# Substitutions in a minibinder against an Aspergillus MaoC-like protein

The target was a MaoC-like domain-containing protein from Aspergillus, possibly just one domain of it. Its site combined a hydrophobic helix face, a proline-rich stretch and strands with backbone groups available for hydrogen bonding.

Target sequence: MTEGIFAIKAEKIKNHAAKAWAEVKPLADVLPRPRHGPLAPFFGTPECDTVLKMALDEYLQKPSTPEFRSHLRVSGHIAFPGVVATGQTTTILVPLQVIGEVNVGPVRIDLEHHYNILSLCDVEVSEGGKMVALVVSNIPAQ

Starting 79-residue binder: GVYIMGDLNISAERAKKMKKLEKLILKTLKKGGGNKLKKLVKFLLKQYKEVEDKVWESYFKNNPDIYEEVERRRRRRRR

Predicted complex (target, then binder):
């Protein structure tokens, strides 16, 4: 079911995501697939933090406070071919790079959107594919 | 194993250490990389493995309902 997956087209966030990608691409290019699974984490640069705050504030429809953000989990991920899951609470996913077919549930991920994912979903990276994304999780239901 | 995107309960101290390593890797890449780059990447991956072994296992031990839901979805996908 596609319920709870919202593709959001926000030009300002997309432009900042492209800037963040330019900054982290050299790091992402040297990090190999981990031995134990398809996800490699990273924390990135201040621009990555800016992108995530903008995406969070767009979801909330208001500026988040530092106290609210202190309870959230933020990270970058390099997703190699395979299947991973999101958590049960809301996750915001901002793709920085997508190679091949990458899906969250039945929704194909592209760089024109970021994604508000309100429930547990599978994220699948096809063979030959790869995704680099910024993620905010543990967001309370609004 | 079960992998959850975005749900890394990492201590502030470890996150700061990993962020410093990433900054050094980026700086080293501007200077041409080499053996220093390989050592920094290896060390970062060691930090990631410690997170995976300790934090993810502890997280699922303390949140078994999340683990069970992920396993149920995995079983449905396997036919």
């Amino acid at each position: 079911m596609t319920e709870g997956i919202f593709a959001i087209k926000a030009e300002k966030i997309k432009n900042h995501a492209a800037k963040a990608w330019a900054e982290v691409k050299p790091l992402a290019d040297v990090l190999p697939r981990p031995r134990h699974g398809p996800l490699a984490p990273f924390f990135g640069t201040p621009e990555c933090d800016t992108v995530l705050k903008m995406a969070l504030d767009e979801y909330l429809q208001k500026p988040s406070t530092p106290e609210f953000r202190s309870h959230l989990r933020v990270s970058g991920h390099i997703a190699f071919p395979g299947v991973v899951a999101t958590g049960q609470t809301t996750t915001i996913l901002v793709p920085l790079q997508v190679i091949g077919e990458v899906n969250v549930g039945p929704v194909r991920i592209d760089l024109e959107h970021h994604y508000n994912i309100l429930s547990l979903c599978d994220v699948e990276v096809s063979e030959g594919g790869k995704m680099v994304a910024l993620v905010v999780s543990n967001i309370p239901a609004q | 194993g079960v992998y959850i995107m975005g749900d890394l309960n990492i201590s502030a101290e470890r996150a700061k250490k990993m962020k410093k390593l990433e900054k050094l890797i980026l700086k080293t890449l501007k200077k041409g990389g080499g053996n220093k780059l390989k050592k920094l990447v290896k060390f970062l991956l060691k930090q990631y493995k410690e997170v995976e072994d300790k934090v993810w296992e502890s997280y699922f031990k303390n949140n078994p309902d999340i683990y069970e839901e992920v396993e149920r979805r995995r079983r449905r996908r396997r036919r």

All structures and binding changes here were computed rather than measured. Each candidate was made from the parent, meaning the best design so far, and its substitutions were carried forward only if it improved on that parent.

## I4F

The I4F variant was predicted to bind about as well as the parent. In the binder's N-terminal loop, isoleucine had rested against target A85 and T86. Phenylalanine kept only the A85 packing, and binder V70 lost its own contact with A85.

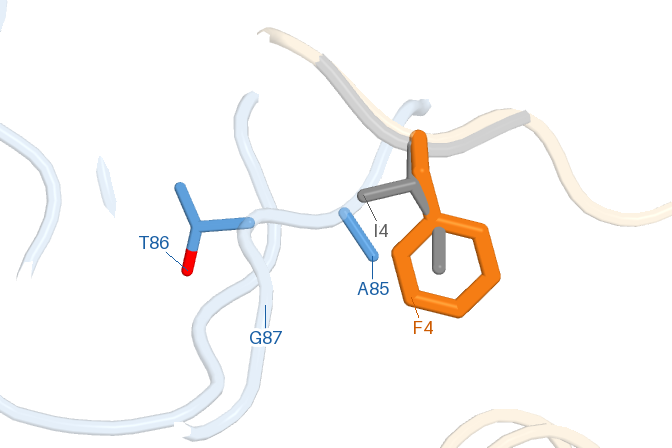
I4F beside target A85, T86 and G87, with the old side chain gray, the new one orange and target residues blue. Only one of the repeated predictions is pictured each time, with dashes for its possible hydrogen bonds; the description keeps to bonds found in a majority of the models.

## K19I and L45F

Predicted affinity for the K19I/L45F variant stayed about the same. In helix 1, I19 still met target F43 but gave up lysine's salt bridge to D49. In helix 2, F45 reached target P34 as well as P32. The effects may have cancelled, or both been small.

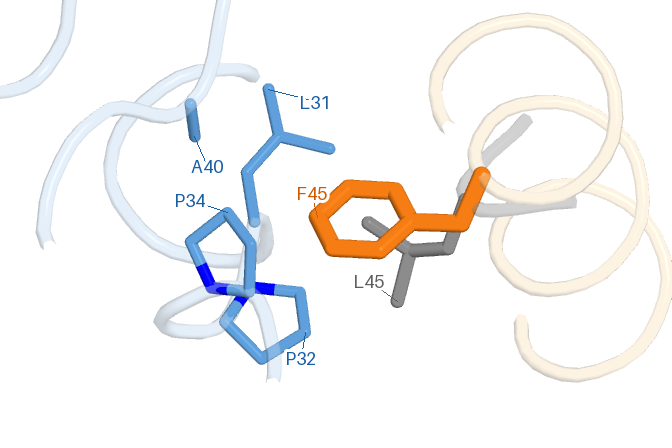
L45F beside target L31, P32, P34 and A40.

## M5W and E22S

M5W with E22S probably left the binder holding less tightly, according to the prediction. M5 had nestled among target L39, H77, V84, M131 and V135, while E22 in helix 1 hydrogen-bonded to the backbone of target F43 and G44. No reliable pose emerged, so crowding by tryptophan and serine's short reach were only plausible causes.

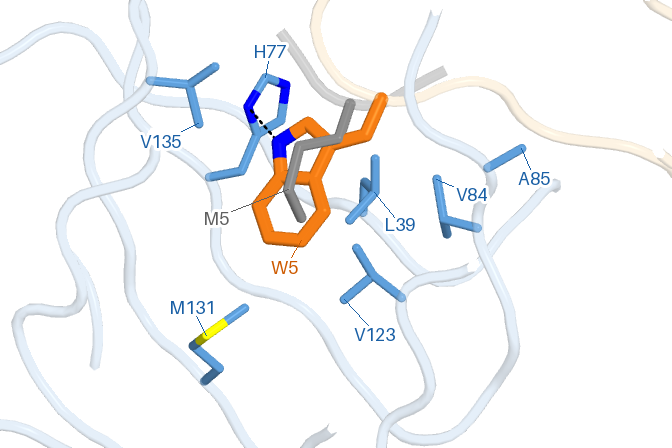
M5W among target L39, H77, V84, M131 and V135.

## E22K

Set against the parent, E22K was a weaker binder in the model, with uncertain placement. Glutamate can accept hydrogen bonds from backbone amides and lysine cannot, which suggested that target F43 and G44 needed an acceptor.

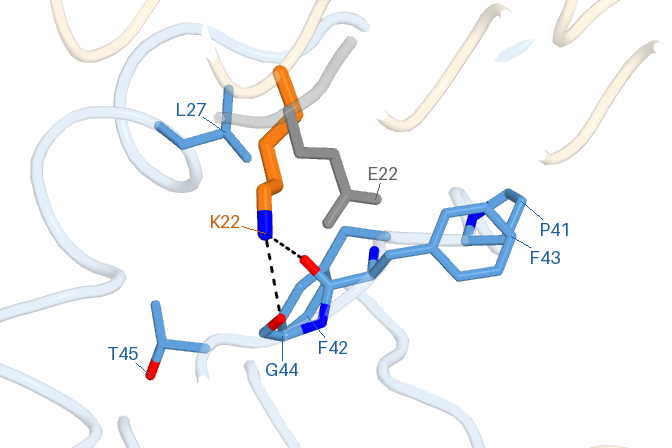
E22K near target L27, F42, F43 and G44.

## E22Y and Y48Q

E22Y with Y48Q was a large predicted loss for binding, and gave no dependable pose. Besides removing the glutamate, it removed a helix 2 tyrosine that had lain against target P34 and P41 and hydrogen-bonded to the L39 backbone. Either could have contributed.

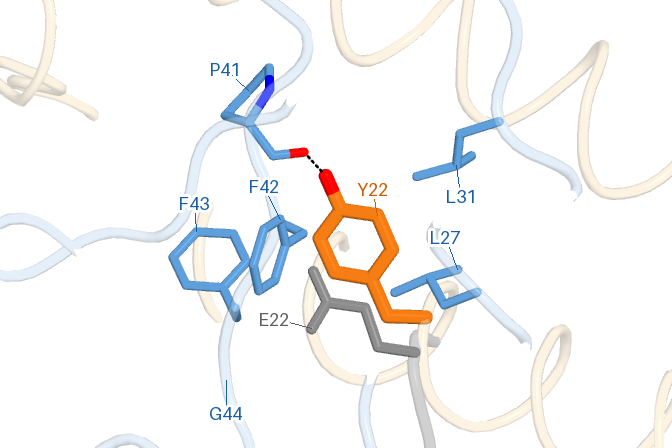
E22Y near target L27, L31, F42 and F43.

## I25R and V41A

For this binder, I25R with V41A greatly hindered predicted binding. I25 in helix 1 had covered target L27, while V41 in helix 2 grazed target V30, L31 and P32. The new pose was unresolved, but a charge and a smaller side chain plausibly suited this greasy patch poorly.

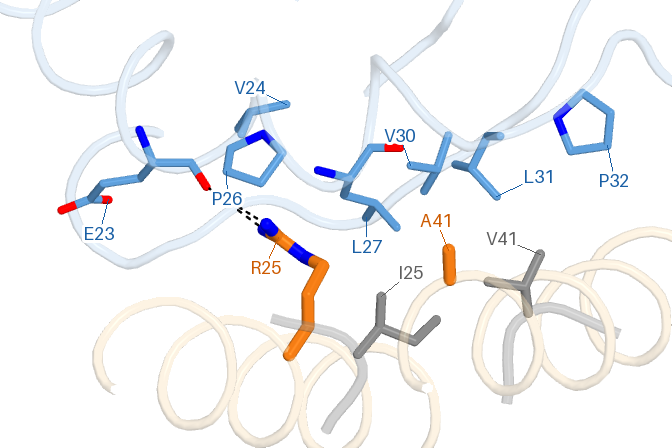
I25R and V41A facing target L27, V30, L31 and P32.

## E22M and Y59E

The E22M/Y59E variant was computed to bind more weakly than the parent and could not be placed reliably. Methionine could not be expected to replace glutamate's hydrogen bonds. Y59 in helix 2 had only brushed target R73, though its substitution may also have mattered.

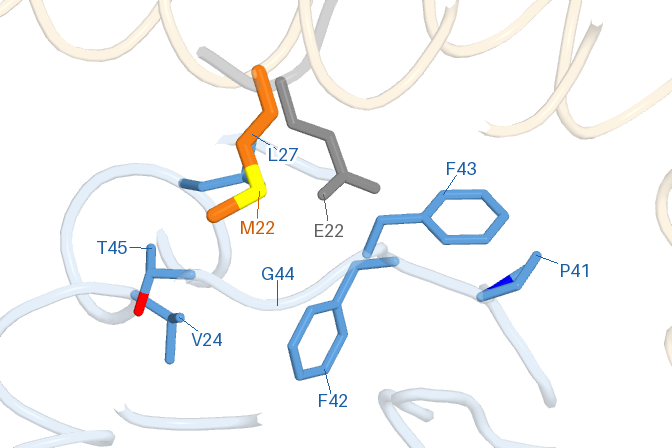
E22M near target L27, F42, F43 and G44.

## E22S and R77T

Predicted affinity for the E22S/R77T variant went down. Serine was probably too short to reach the target backbone, and threonine lacked the charge with which R77, in helix 3, had paired with target D122 and E124. No trustworthy pose helped separate these explanations.

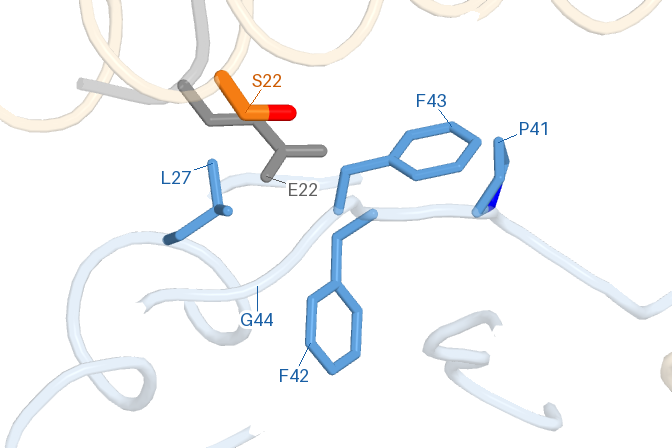
E22S near target L27, P41, F43 and G44.

## R77K

R77K probably left modelled binding just as tight. Lysine made no lasting target contact, giving up packing against V83 and salt bridges to D122 and E124. Binder L44 also lost target L31, and binder Y48 its hydrogen bond. Those salt bridges therefore looked dispensable.

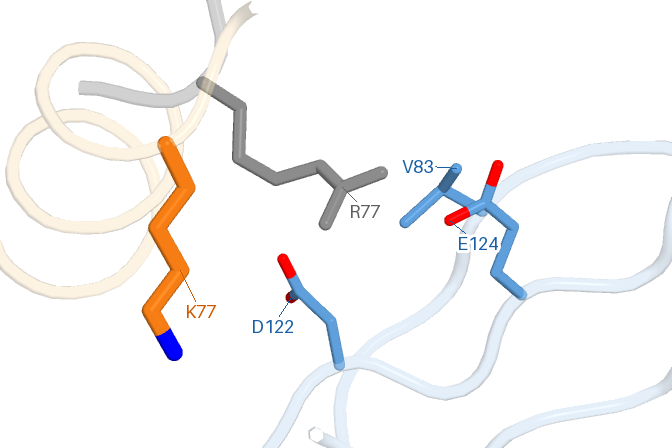
R77K beside target V83, D122 and E124.

## R73I

Compared with the parent, the binder's R73I variant was predicted to be equivalent. This helix 3 position kept its packing against target L120 but lost the hydrogen bond to that residue's backbone. New contacts from binder I66, R74 and R77 may have compensated.

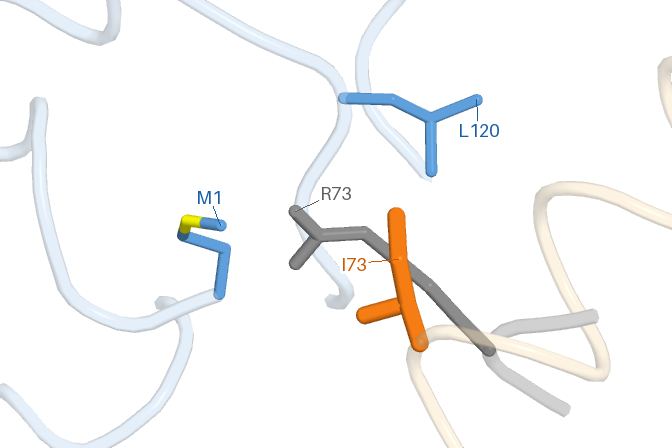
R73I near target M1 and L120, with the old binder laid onto the new pose.

## L26I and Y48S

L26I with Y48S was a computed loss for binding, with no settled pose. L26 in helix 1 had leaned on target P26 and L27. Isoleucine altered its shape, while serine removed the ring that had met target P34 and P41; neither change was tested alone.

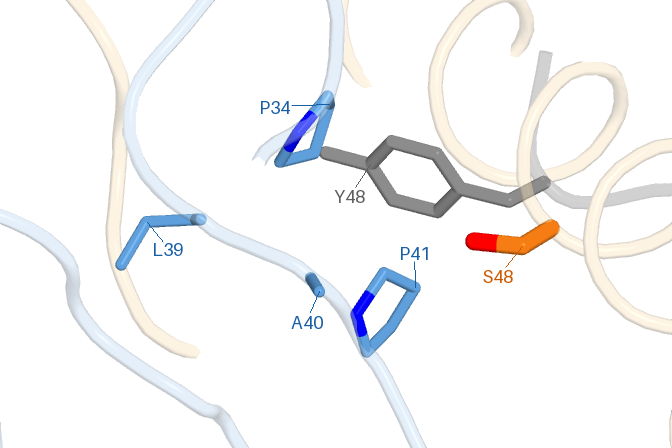
Y48S beside target P34, L39, A40 and P41.

## L26R and Y59W

In this binder, L26R with Y59W hindered predicted binding and left the pose uncertain. Arginine brought charge to a position facing nonpolar target P26 and L27, a likely mismatch, although added bulk at the peripheral binder position 59 could not be excluded as a cause.

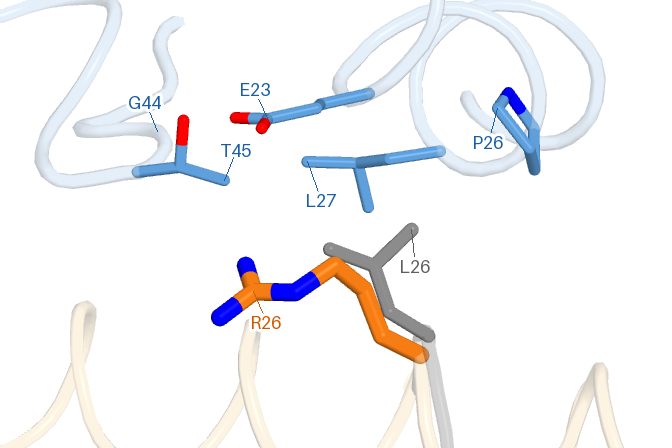
L26R near target E23, P26 and L27.

## L44N and D65T

The L44N/D65T variant was modelled as a far weaker binder than the parent, without a convincing pose. L44 in helix 2 had contacted target L31, whereas D65 in helix 3 only skimmed target Q88. Polar asparagine may have disrupted hydrophobic packing or the helix itself.

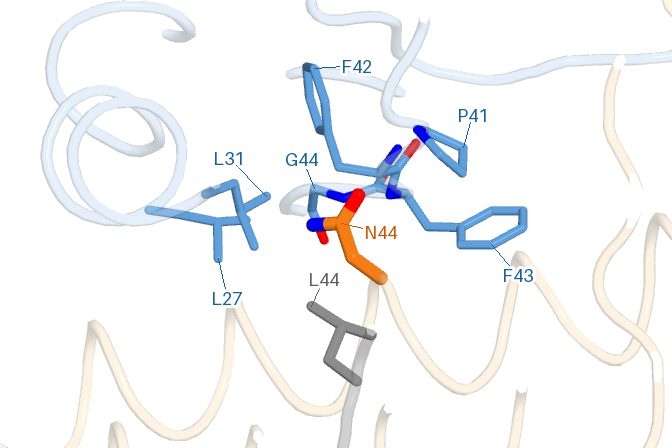
L44N near target L27, L31 and P41, with the variant laid onto the earlier design's pose.

## R77L

Predicted affinity for R77L held about level. Leucine rested against target D122, replacing arginine's salt bridges and its contact with target V83. As with lysine, the result suggested that this position contributed little.

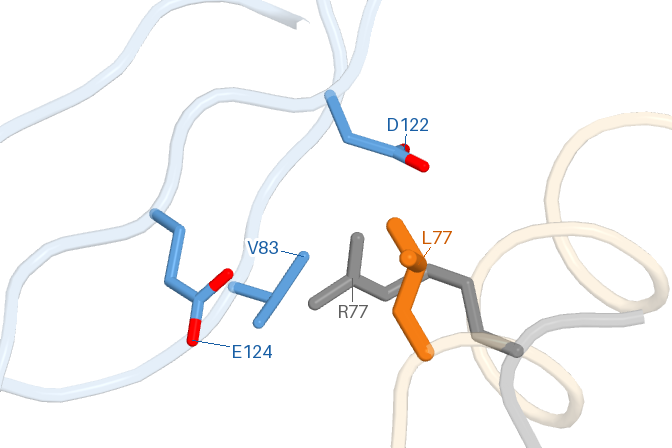
R77L beside target V83, D122 and E124.

## W56Y

W56Y left the binder gripping far more tightly in the prediction, and this candidate became the parent. In helix 2, tryptophan had made no consistent target contact, and tyrosine only grazed target L39. Elsewhere, binder D7 gained a backbone hydrogen bond to target R73 and packing against G87, and binder M18 reached target P41. Binder I4 lost target T86, and binder Y48 its bond to target L39. The direct contact hardly explained the gain; perhaps the smaller ring let the binder seat better.

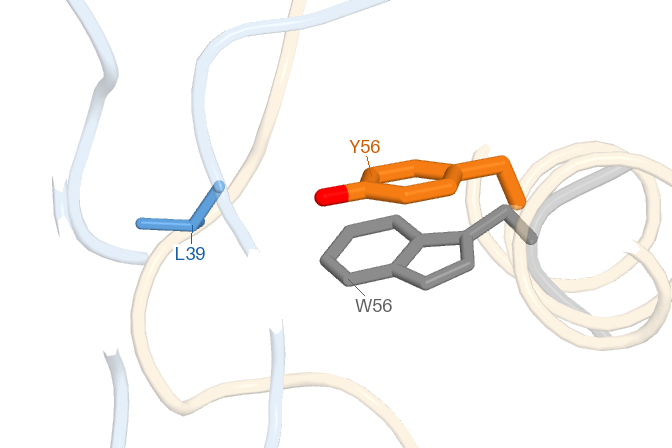
W56Y beside target L39.

## G6E

Set against the new parent, G6E was a far weaker predicted binder. The loop glycine's backbone had hydrogen-bonded to target H77 and S137, whereas glutamate merely brushed target G87 and S137. Neighbouring binder M5 lost target H77, M131 and V135, suggesting that the added side chain displaced the loop.

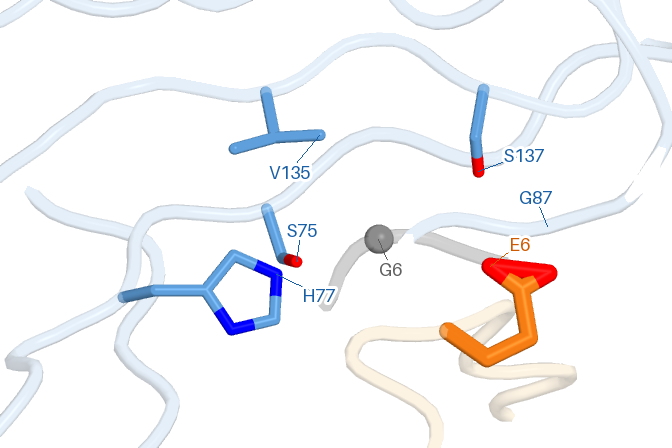
G6E near target H77, G87, V135 and S137.

## A15S and L29M

A15S with L29M was a large loss for modelled binding. Both helix 1 positions kept their target partners, F43 for S15 and P26 and V30 for M29, so local contacts did not explain it. Farther away, binder M5 lost target M131, and binder D7 lost its recently gained contacts.

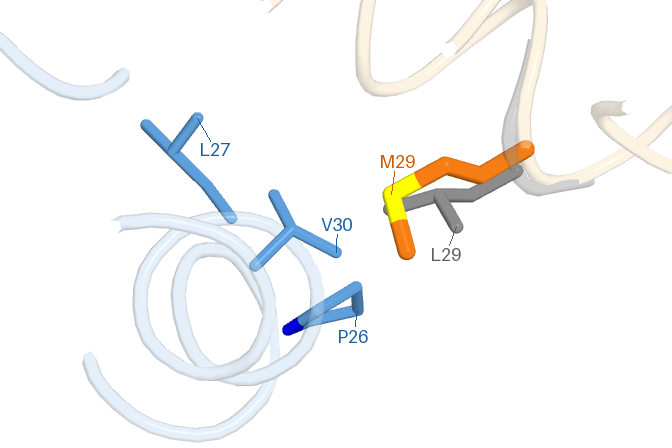
L29M beside target P26, L27 and V30.

## I4N and L37N

For this binder, I4N with L37N helped predicted binding, and both were carried forward. Position 4 stayed in light contact with target A85, T86 and G87, while position 37 in helix 2 had no persistent target contact before or after. The pose shifted: binder G1 gained a backbone hydrogen bond to target D122, binder G6 switched from target H77 and S137 to R73, and binder I10 reached target P41, although binder M5 lost target M131. The benefit seemed indirect and could not be assigned to either substitution.

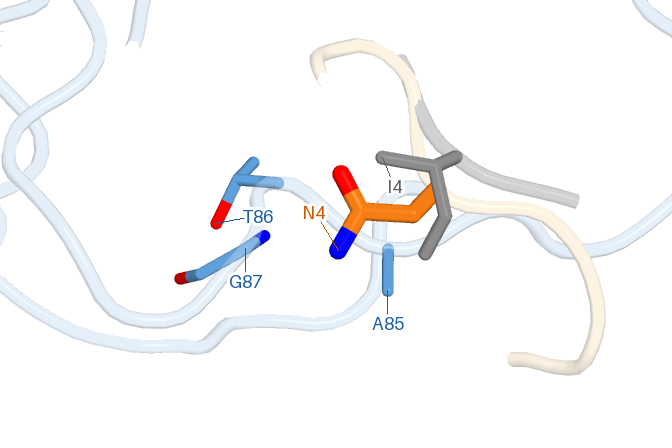
I4N beside target A85, T86 and G87.

## I10V

The I10V variant was predicted to bind much like its parent. Valine preserved this loop position's packing against target P41 and F43, so isoleucine's extra carbon appeared unnecessary.

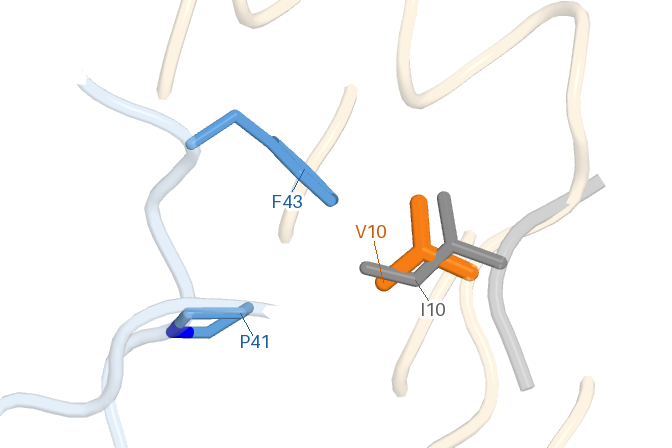
I10V beside target P41 and F43.

## The resulting design

The best design carried I4N, L37N and W56Y. It was predicted to bind far better than the start, with a confidently modelled interface.

Final sequence: GVYNMGDLNISAERAKKMKKLEKLILKTLKKGGGNKNKKLVKFLLKQYKEVEDKVYESYFKNNPDIYEEVERRRRRRRR

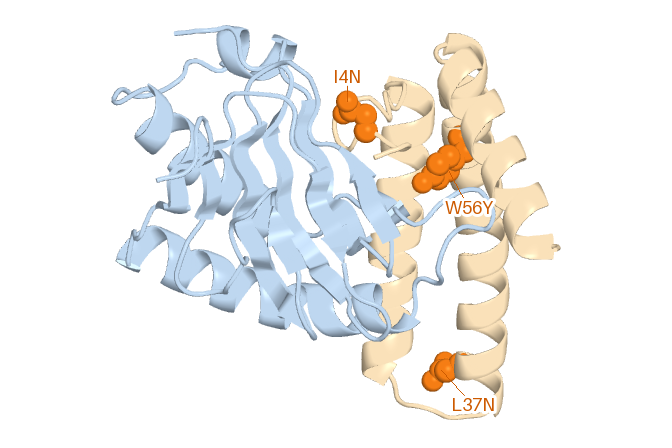
The final complex, with the target pale blue, the binder pale orange and side chains that differ from the start as orange spheres.

## What the target wanted from a binder

The predictions favored an N-terminal loop lying close against the target, with binder Y3 and M5 pairing with the backbone of target A85. Methionine at position 5 fitted among target L39, V84, L93 and V123. Glycine was much preferred to glutamate at binder position 6, while isoleucine or valine served at 10.

In helix 1, they favored glutamate at 22, bonded to the backbone of target F43 and G44. Every candidate replacing it fared worse, though only E22K isolated the position. Nonpolar binder A15, I25, L26 and L29 covered target F43, P26, L27 and V30.

In helix 2, tyrosine at 56 gave the clearest predicted gain. In the final pose it lay against target P34 and H36 and hydrogen-bonded to the L39 backbone, while binder Y48 met target L31 and the P41 backbone. Helix 3 tolerated the single substitutions tried and ended outside the interface.

Beyond keeping binder G6 and E22, the predictions favored avoiding charged or small polar replacements at binder positions 25, 26, 44 and 48, although that evidence came entirely from paired substitutions.